Two helices on a greasy strip: side chains for a DUF3574 protein

The surface to be covered here is a chemical mixture. Alanine, isoleucine and leucine side chains and an aromatic ring want to be buried away from water, while an arginine, a glutamine and an asparagine among them still want polar partners. How does a small helical binder satisfy both demands at once?

The target is a DUF3574 domain-containing protein from Sphingomonadales, and the binder is a 72-residue minibinder. Structures and outcomes alike are computed, not measured: the effects described are likely, but no experiment has verified them.

Target sequence: MEYTHISRIYFGMAIPSGGAVSKEDWAAFEAENIAAYFPDGYTVLPAEGAWRDTDTGQTIHEPTIVVEVAHDGSAQTQAAIRIVATIYKTLFHQQAVMVQTARAEVGFI

Starting binder sequence: MSKKLSKEEREEIERLIKEVDELLEIAENLFEQFMEENPDKKDKKEFQKIIGKIQMALLKLRKKLEKMLAGQ

On the target, the greasy part includes Ala36, Tyr37, Ala79, Ala80, Ile83, Ile87 and Leu91, with Asn33, Gln76 and Arg82 as polar neighbours. The binder's first helix runs past Arg82, Thr86 and Thr90, and its second past Tyr37, Gln76 and Leu91. The starting design is the first current lead.

1. What do Q48H + G52N + M56L do together on the second helix? Result: the variant is predicted to strengthen binding by a large margin, and becomes the current lead. Gln48 only touches target Leu91, whereas His48 hydrogen-bonds to Asn33. Gly52 has no side chain to offer; Asn52 hydrogen-bonds to Asn33, Tyr37 and the backbone of Glu32. Leu56 keeps Met56's contacts with Ala36 and Tyr37. The likely gain is new polar partners for the target's polar groups, though the three substitutions are not separated.

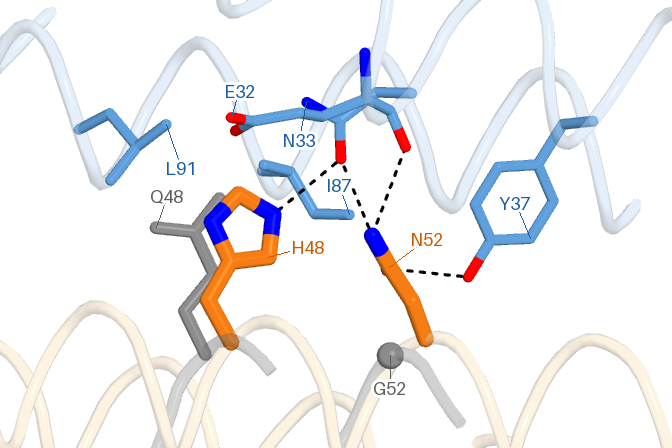
Q48H and G52N in close-up, old side chains gray, new ones orange, and target residues Glu32, Asn33, Tyr37, Ile87 and Leu91 blue. Dashes in these pictures mark polar contacts in a single prediction; only those that persist from model to model count as bonds in the text.

2. Glu66 sits near the end of the second helix, close to target Gln76. Does its charge matter, if E66Q removes it and keeps the size? Result: the substitution is predicted to be neutral, and the lead stays as it is. Both side chains make only marginal contact with Gln76, so there is probably little interaction here to gain or lose.

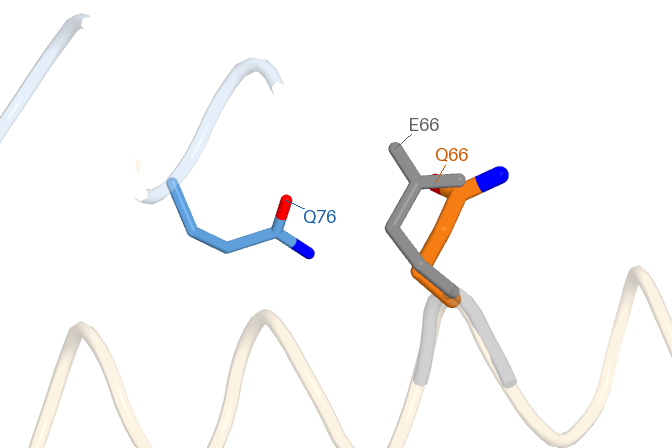
E66Q in close-up, beside target Gln76.

3. Can the middle of the second helix take Q55K + L56V + R62K? Result: the variant is computed to be strongly unfavorable, and is not carried forward. In the lead, Gln55 hydrogen-bonds to Tyr37 and touches Ile83, Leu56 covers Ala36 and Tyr37, and Arg62 lies against Gln76. The model cannot place the variant reliably, so its new contacts are unknown. A charged lysine beside Ile83 is a plausible problem, but the trial does not isolate it.

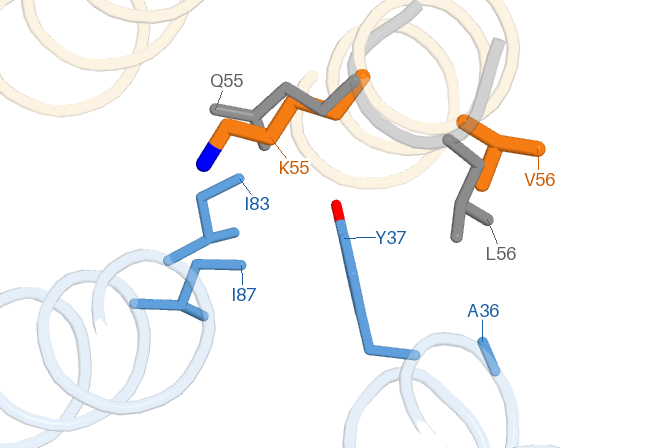
Q55K and L56V, with the variant laid onto the earlier design's pose, near target Ala36, Tyr37, Ile83 and Ile87.

4. Leu59 lies at the centre of the second helix's contact face, against Tyr37, Gln76 and Ala80. Would a larger aromatic side chain, L59Y, cover more? Result: it does cover more, yet it is predicted to weaken binding, and the lead stands. Tyr59 adds contacts with Ala79 and Ile83, but elsewhere His48 loses its hydrogen bond to Asn33, Asn52 loses the one to Glu32's backbone, and Glu32 of the binder no longer touches Thr86. Perhaps the bulkier ring is accommodated at its neighbours' expense.

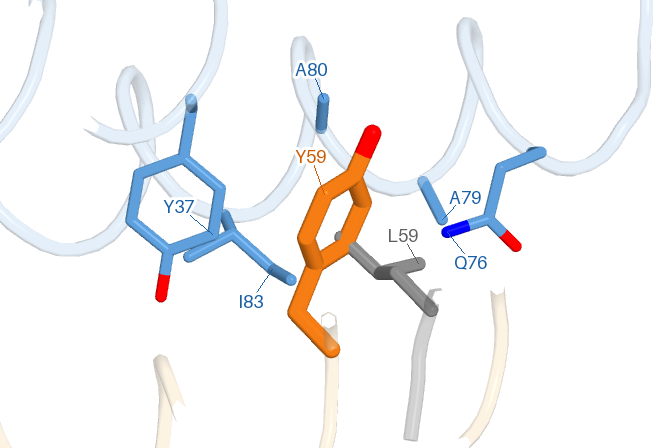
L59Y in close-up, against target Tyr37, Gln76, Ala79, Ala80 and Ile83.

5. What if E28Q on the first helix is joined by L59I + R62Y on the second? Result: the combination is predicted to be neutral, so the lead is unchanged. Gln28 gives up Glu28's salt bridge with Arg82, as a side chain without charge must, but gains a hydrogen bond to Thr86 and contact with Ile83. Ile59 exchanges Tyr37, Gln76 and Ala80 for Ala79 and Ile83. Tyr62 keeps Gln76 and adds Ala75. Losses and gains may offset one another; the trial cannot say which substitution does what.

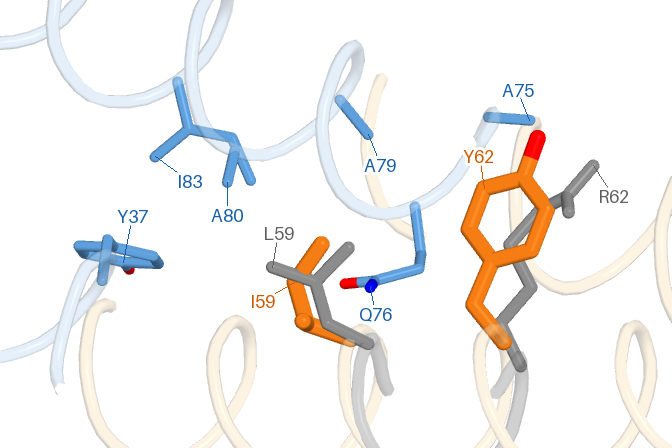
L59I and R62Y in close-up, near target Tyr37, Ala75, Gln76, Ala79, Ala80 and Ile83.

6. How does the interface respond to L24Q + E28N + N52S + R62E? Result: the variant is predicted to impair binding severely, and it is dropped. Leu24 is only at the edge of Ile83, but Glu28 holds the Arg82 salt bridge and Asn52 holds hydrogen bonds to Asn33, Tyr37 and Glu32's backbone. No dependable pose emerges, so the replacements' contacts cannot be read. Losing the charge that pairs with Arg82 may contribute, although Gln28 is tolerated in the previous combination.

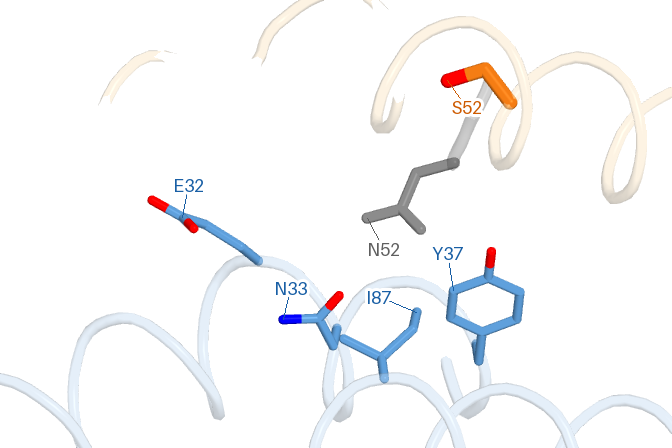
N52S, with the variant laid onto the earlier design's pose, near target Glu32, Asn33, Tyr37 and Ile87.

7. Arg62 lies along Gln76 and hydrogen-bonds to it through its own backbone. Is a plain greasy side chain, R62L, a better fit? Result: the substitution is predicted to improve binding, and the variant becomes the current lead. Leu62 keeps its contact with Gln76 and adds Ala75, while the hydrogen bond disappears. Elsewhere, Asp21 forms a salt bridge with Arg82, and Leu59 reaches Ile83. A nonpolar side chain probably suits the alanine better than a charged one.

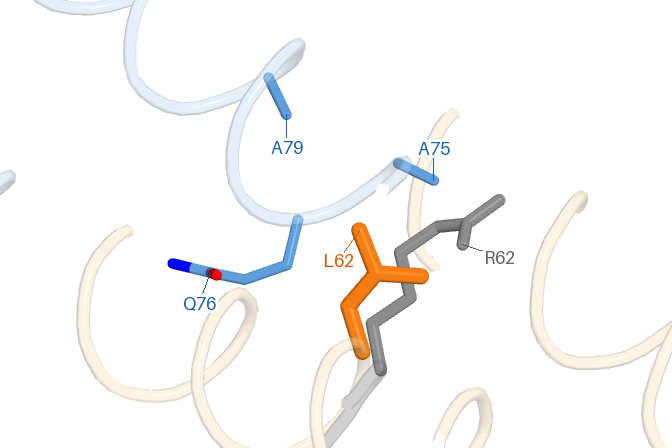
R62L in close-up, near target Ala75, Gln76 and Ala79.

8. Are the acidic side chains interchangeable or dispensable, as D21E + E28A + E66L would test? Result: the variant is computed to be highly unfavorable, and the lead remains. Glu21 keeps the salt bridge with Arg82, but Ala28 makes no lasting contact. Leu66 touches Ile83 instead of Ser74 and Ala75, and loses Glu66's hydrogen bonds to the backbone of Ala75 and Gln76. The binder also settles in a different pose. Lost polar partners may be part of the cause, shared among the substitutions in some unknown way.

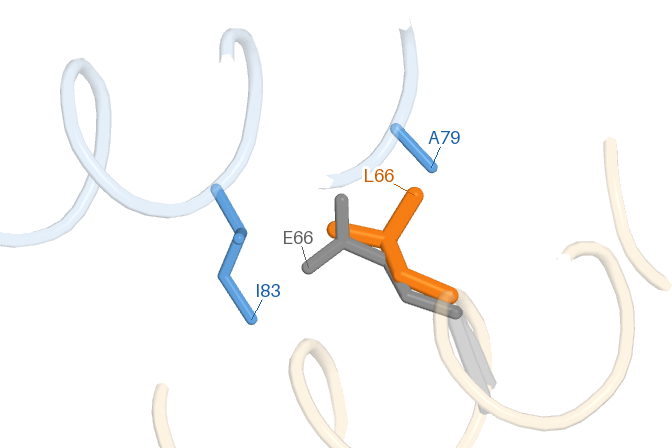
E66L, with the old binder laid onto the new pose, near target Ala79 and Ile83.

9. Now F31Y + E32I on the first helix come with Q55A + G71V on the second. Does the mixture help? Result: it is predicted to be beneficial, and it is the new lead. Tyr31 keeps Ile87 and Thr90 but leaves Leu91, which His48 now touches. Ile32 covers Thr86 as Glu32 did, without a charge. Ala55 keeps contact with Tyr37 while giving up the hydrogen bond and Ile83. Position 71 touches nothing on the target before or after. Less charge and polarity against a greasy surface is a reasonable explanation, but credit stays with the group.

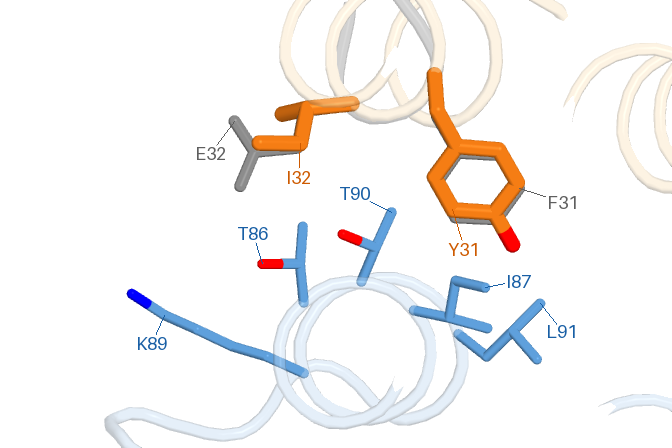
F31Y and E32I in close-up, near target Thr86, Ile87, Lys89, Thr90 and Leu91.

10. Glu25, on the first helix, skirts Arg82. Does E25A sacrifice a useful charge? Result: the substitution is predicted to be neutral, and the lead stays. Either side chain only grazes Arg82, and Glu25 makes no salt bridge there, so little seems to be lost.

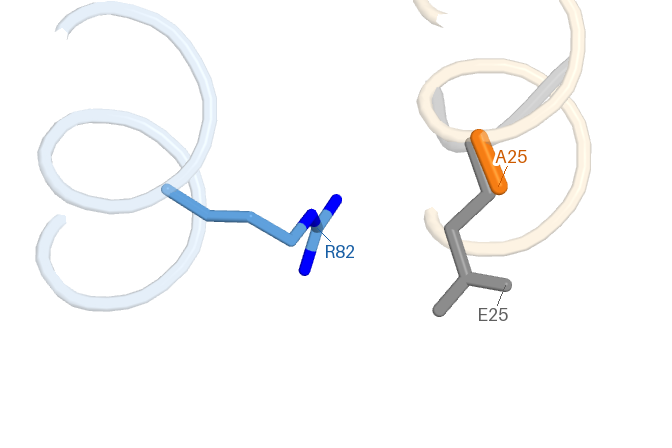
E25A in close-up, beside target Arg82.

11. Leu61, on the second helix, has no lasting contact with the target. Should L61I, a swap between side chains of equal size, matter? Result: it is predicted to be strongly deleterious, and is rejected. The model no longer places the binder reliably. Target contacts do not explain this; a role in the binder's own packing is possible, but not shown.

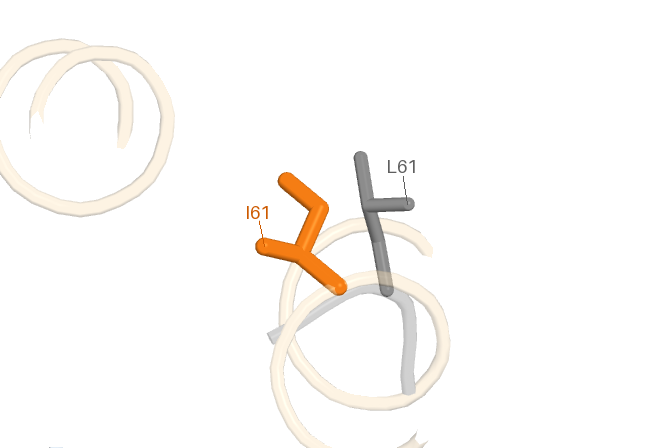
L61I, with the variant laid onto the earlier design's pose; no target residue is close enough to be drawn.

12. Can close relatives stand in at four positions, with Y31F + H48Q + N52Q + L62Y? Result: the variant is predicted to weaken binding, and the lead is kept. Phe31 regains Leu91 and Tyr62 adds Ala79. However, Gln48 lacks His48's hydrogen bond to Asn33, and Gln52 exchanges the ones to Asn33 and Tyr37 for one to Glu32's backbone. The lost polar contacts with Asn33 are a likely cost, though not an isolated one.

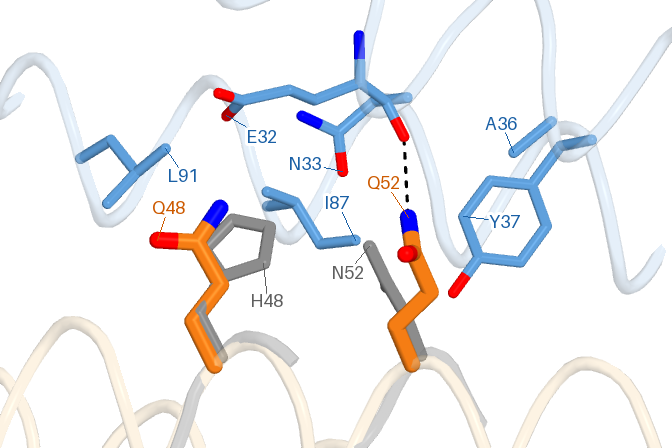
N52Q and H48Q in close-up, near target Glu32, Asn33, Ala36, Tyr37, Ile87 and Leu91.

13. What follows when charge and bulk both shift, in E25K + E28D + L56Y? Result: the variant is predicted to be severely deleterious, and goes no further. Lys25 sits against Arg82, Asp28 keeps the salt bridge but leaves Ile83 for Thr86, and Tyr56 holds Ala36 but loses Tyr37. Two positive charges side by side should repel, which may be one cause among several.

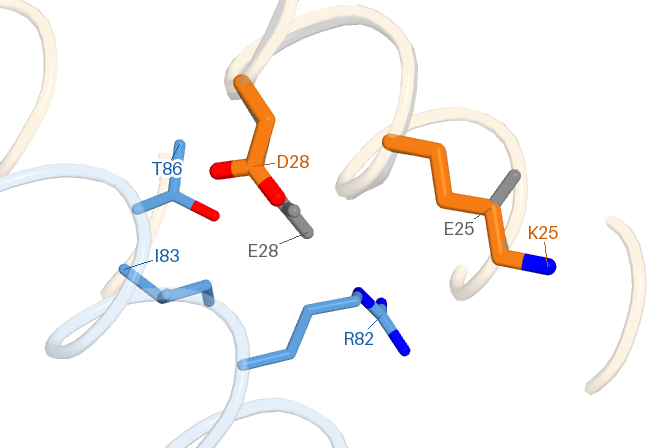
E28D and E25K in close-up, near target Arg82, Ile83 and Thr86.

14. Does the greasy surface accept E25L + A55D + L59F? Result: binding is predicted to be greatly weakened, and the lead holds. Ala55 rests on Tyr37, and Leu59 now covers Tyr37, Gln76, Ala79, Ala80 and Ile83. The variant has no trustworthy pose to compare. Asp55 would bring a charge to a largely nonpolar neighbourhood, a plausible but unseparated fault.

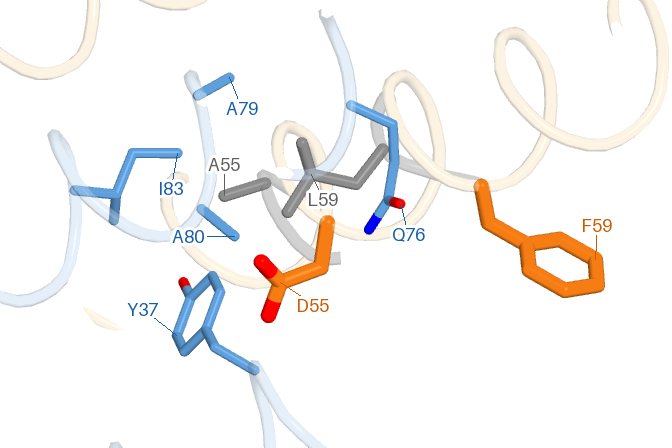
L59F and A55D, with the variant laid onto the earlier design's pose, near target Tyr37, Gln76, Ala79, Ala80 and Ile83.

15. Glu66 now touches Ser74 and Ala75 and hydrogen-bonds to the backbone of Ala75 and Gln76. Does E66D, with the same charge on a shorter side chain, serve as well? Result: this single substitution is computed to be very unfavorable, and the lead stays. No reliable pose is found. Aspartate is perhaps too short to keep those partners.

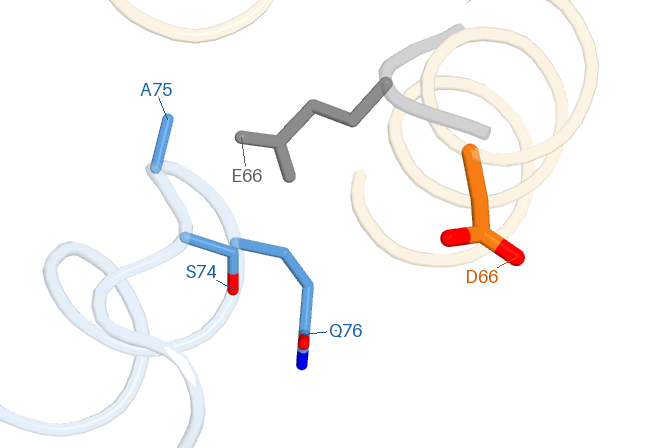
E66D, with the variant laid onto the earlier design's pose, near target Ser74, Ala75 and Gln76.

16. Finally, how do Y31V + I32S + M35S on the first helix and N52F on the second fare? Result: the variant is predicted to impair binding drastically, and is not adopted. In the lead, Tyr31 covers Ile87 and Thr90, Ile32 covers Thr86, Met35 covers Thr90, and Asn52 bonds to Asn33 and Tyr37. The new pose is unreliable. Smaller side chains on the first helix would likely bury less, and phenylalanine cannot replace asparagine's side-chain hydrogen bonds.

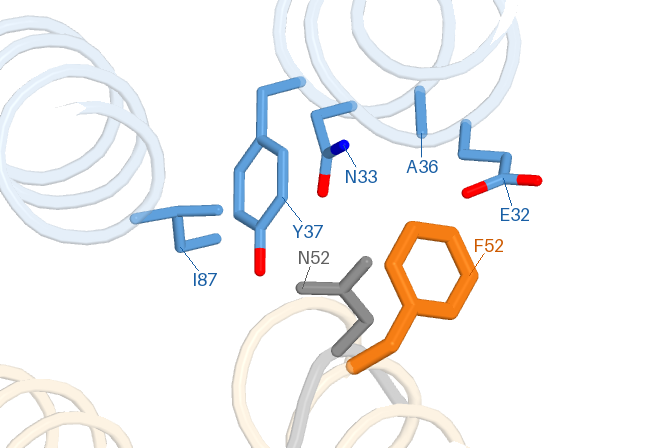
N52F, with the variant laid onto the earlier design's pose, near target Glu32, Asn33, Ala36, Tyr37 and Ile87.

The best design overall is the lead from the ninth trial, predicted to bind far better than the start. It carries Q48H + G52N + M56L + R62L + F31Y + E32I + Q55A + G71V.

Final binder sequence: MSKKLSKEEREEIERLIKEVDELLEIAENLYIQFMEENPDKKDKKEFHKIINKIALALLKLLKKLEKMLAVQ

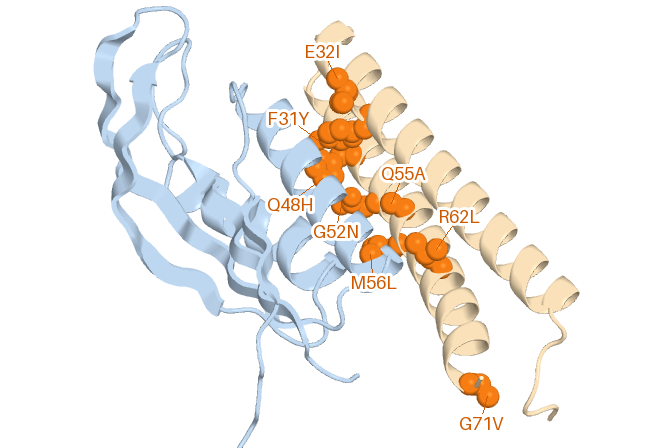
The whole final complex, target pale blue and binder pale orange, with the side chains that differ from the start as orange spheres.

What does this target want from a binder? The predictions favor a greasy centre on the second helix: leucine at 56, 59 and 62, with small Ala55 against Tyr37. Only R62L and L59Y are tested alone there, and they favor leucine over arginine at 62 and over tyrosine at 59. Lysine or aspartate at 55, and valine or tyrosine at 56, appear only in losing combinations, so the case against them is weaker.

Around that centre, the predictions favor polar side chains with definite partners: His48 and Asn52 for Asn33 and Tyr37, and Glu66 for the backbone of Ala75 and Gln76. At 66, aspartate alone is costly; glutamine is neutral, but was tried when Glu66 made little contact. On the first helix, Tyr31, Ile32 and Met35 cover Ile87, Thr86 and Thr90, while Asp21 and Glu28 answer Arg82. Glu28 is not proven essential, since Gln28 appears in a neutral combination.

What is best avoided is a positive charge facing Arg82, a charge placed on the greasy centre, and the assumption that more contact means better binding, which L59Y contradicts. Leu61 is a further caution: a residue that never touches the target can still matter to the prediction.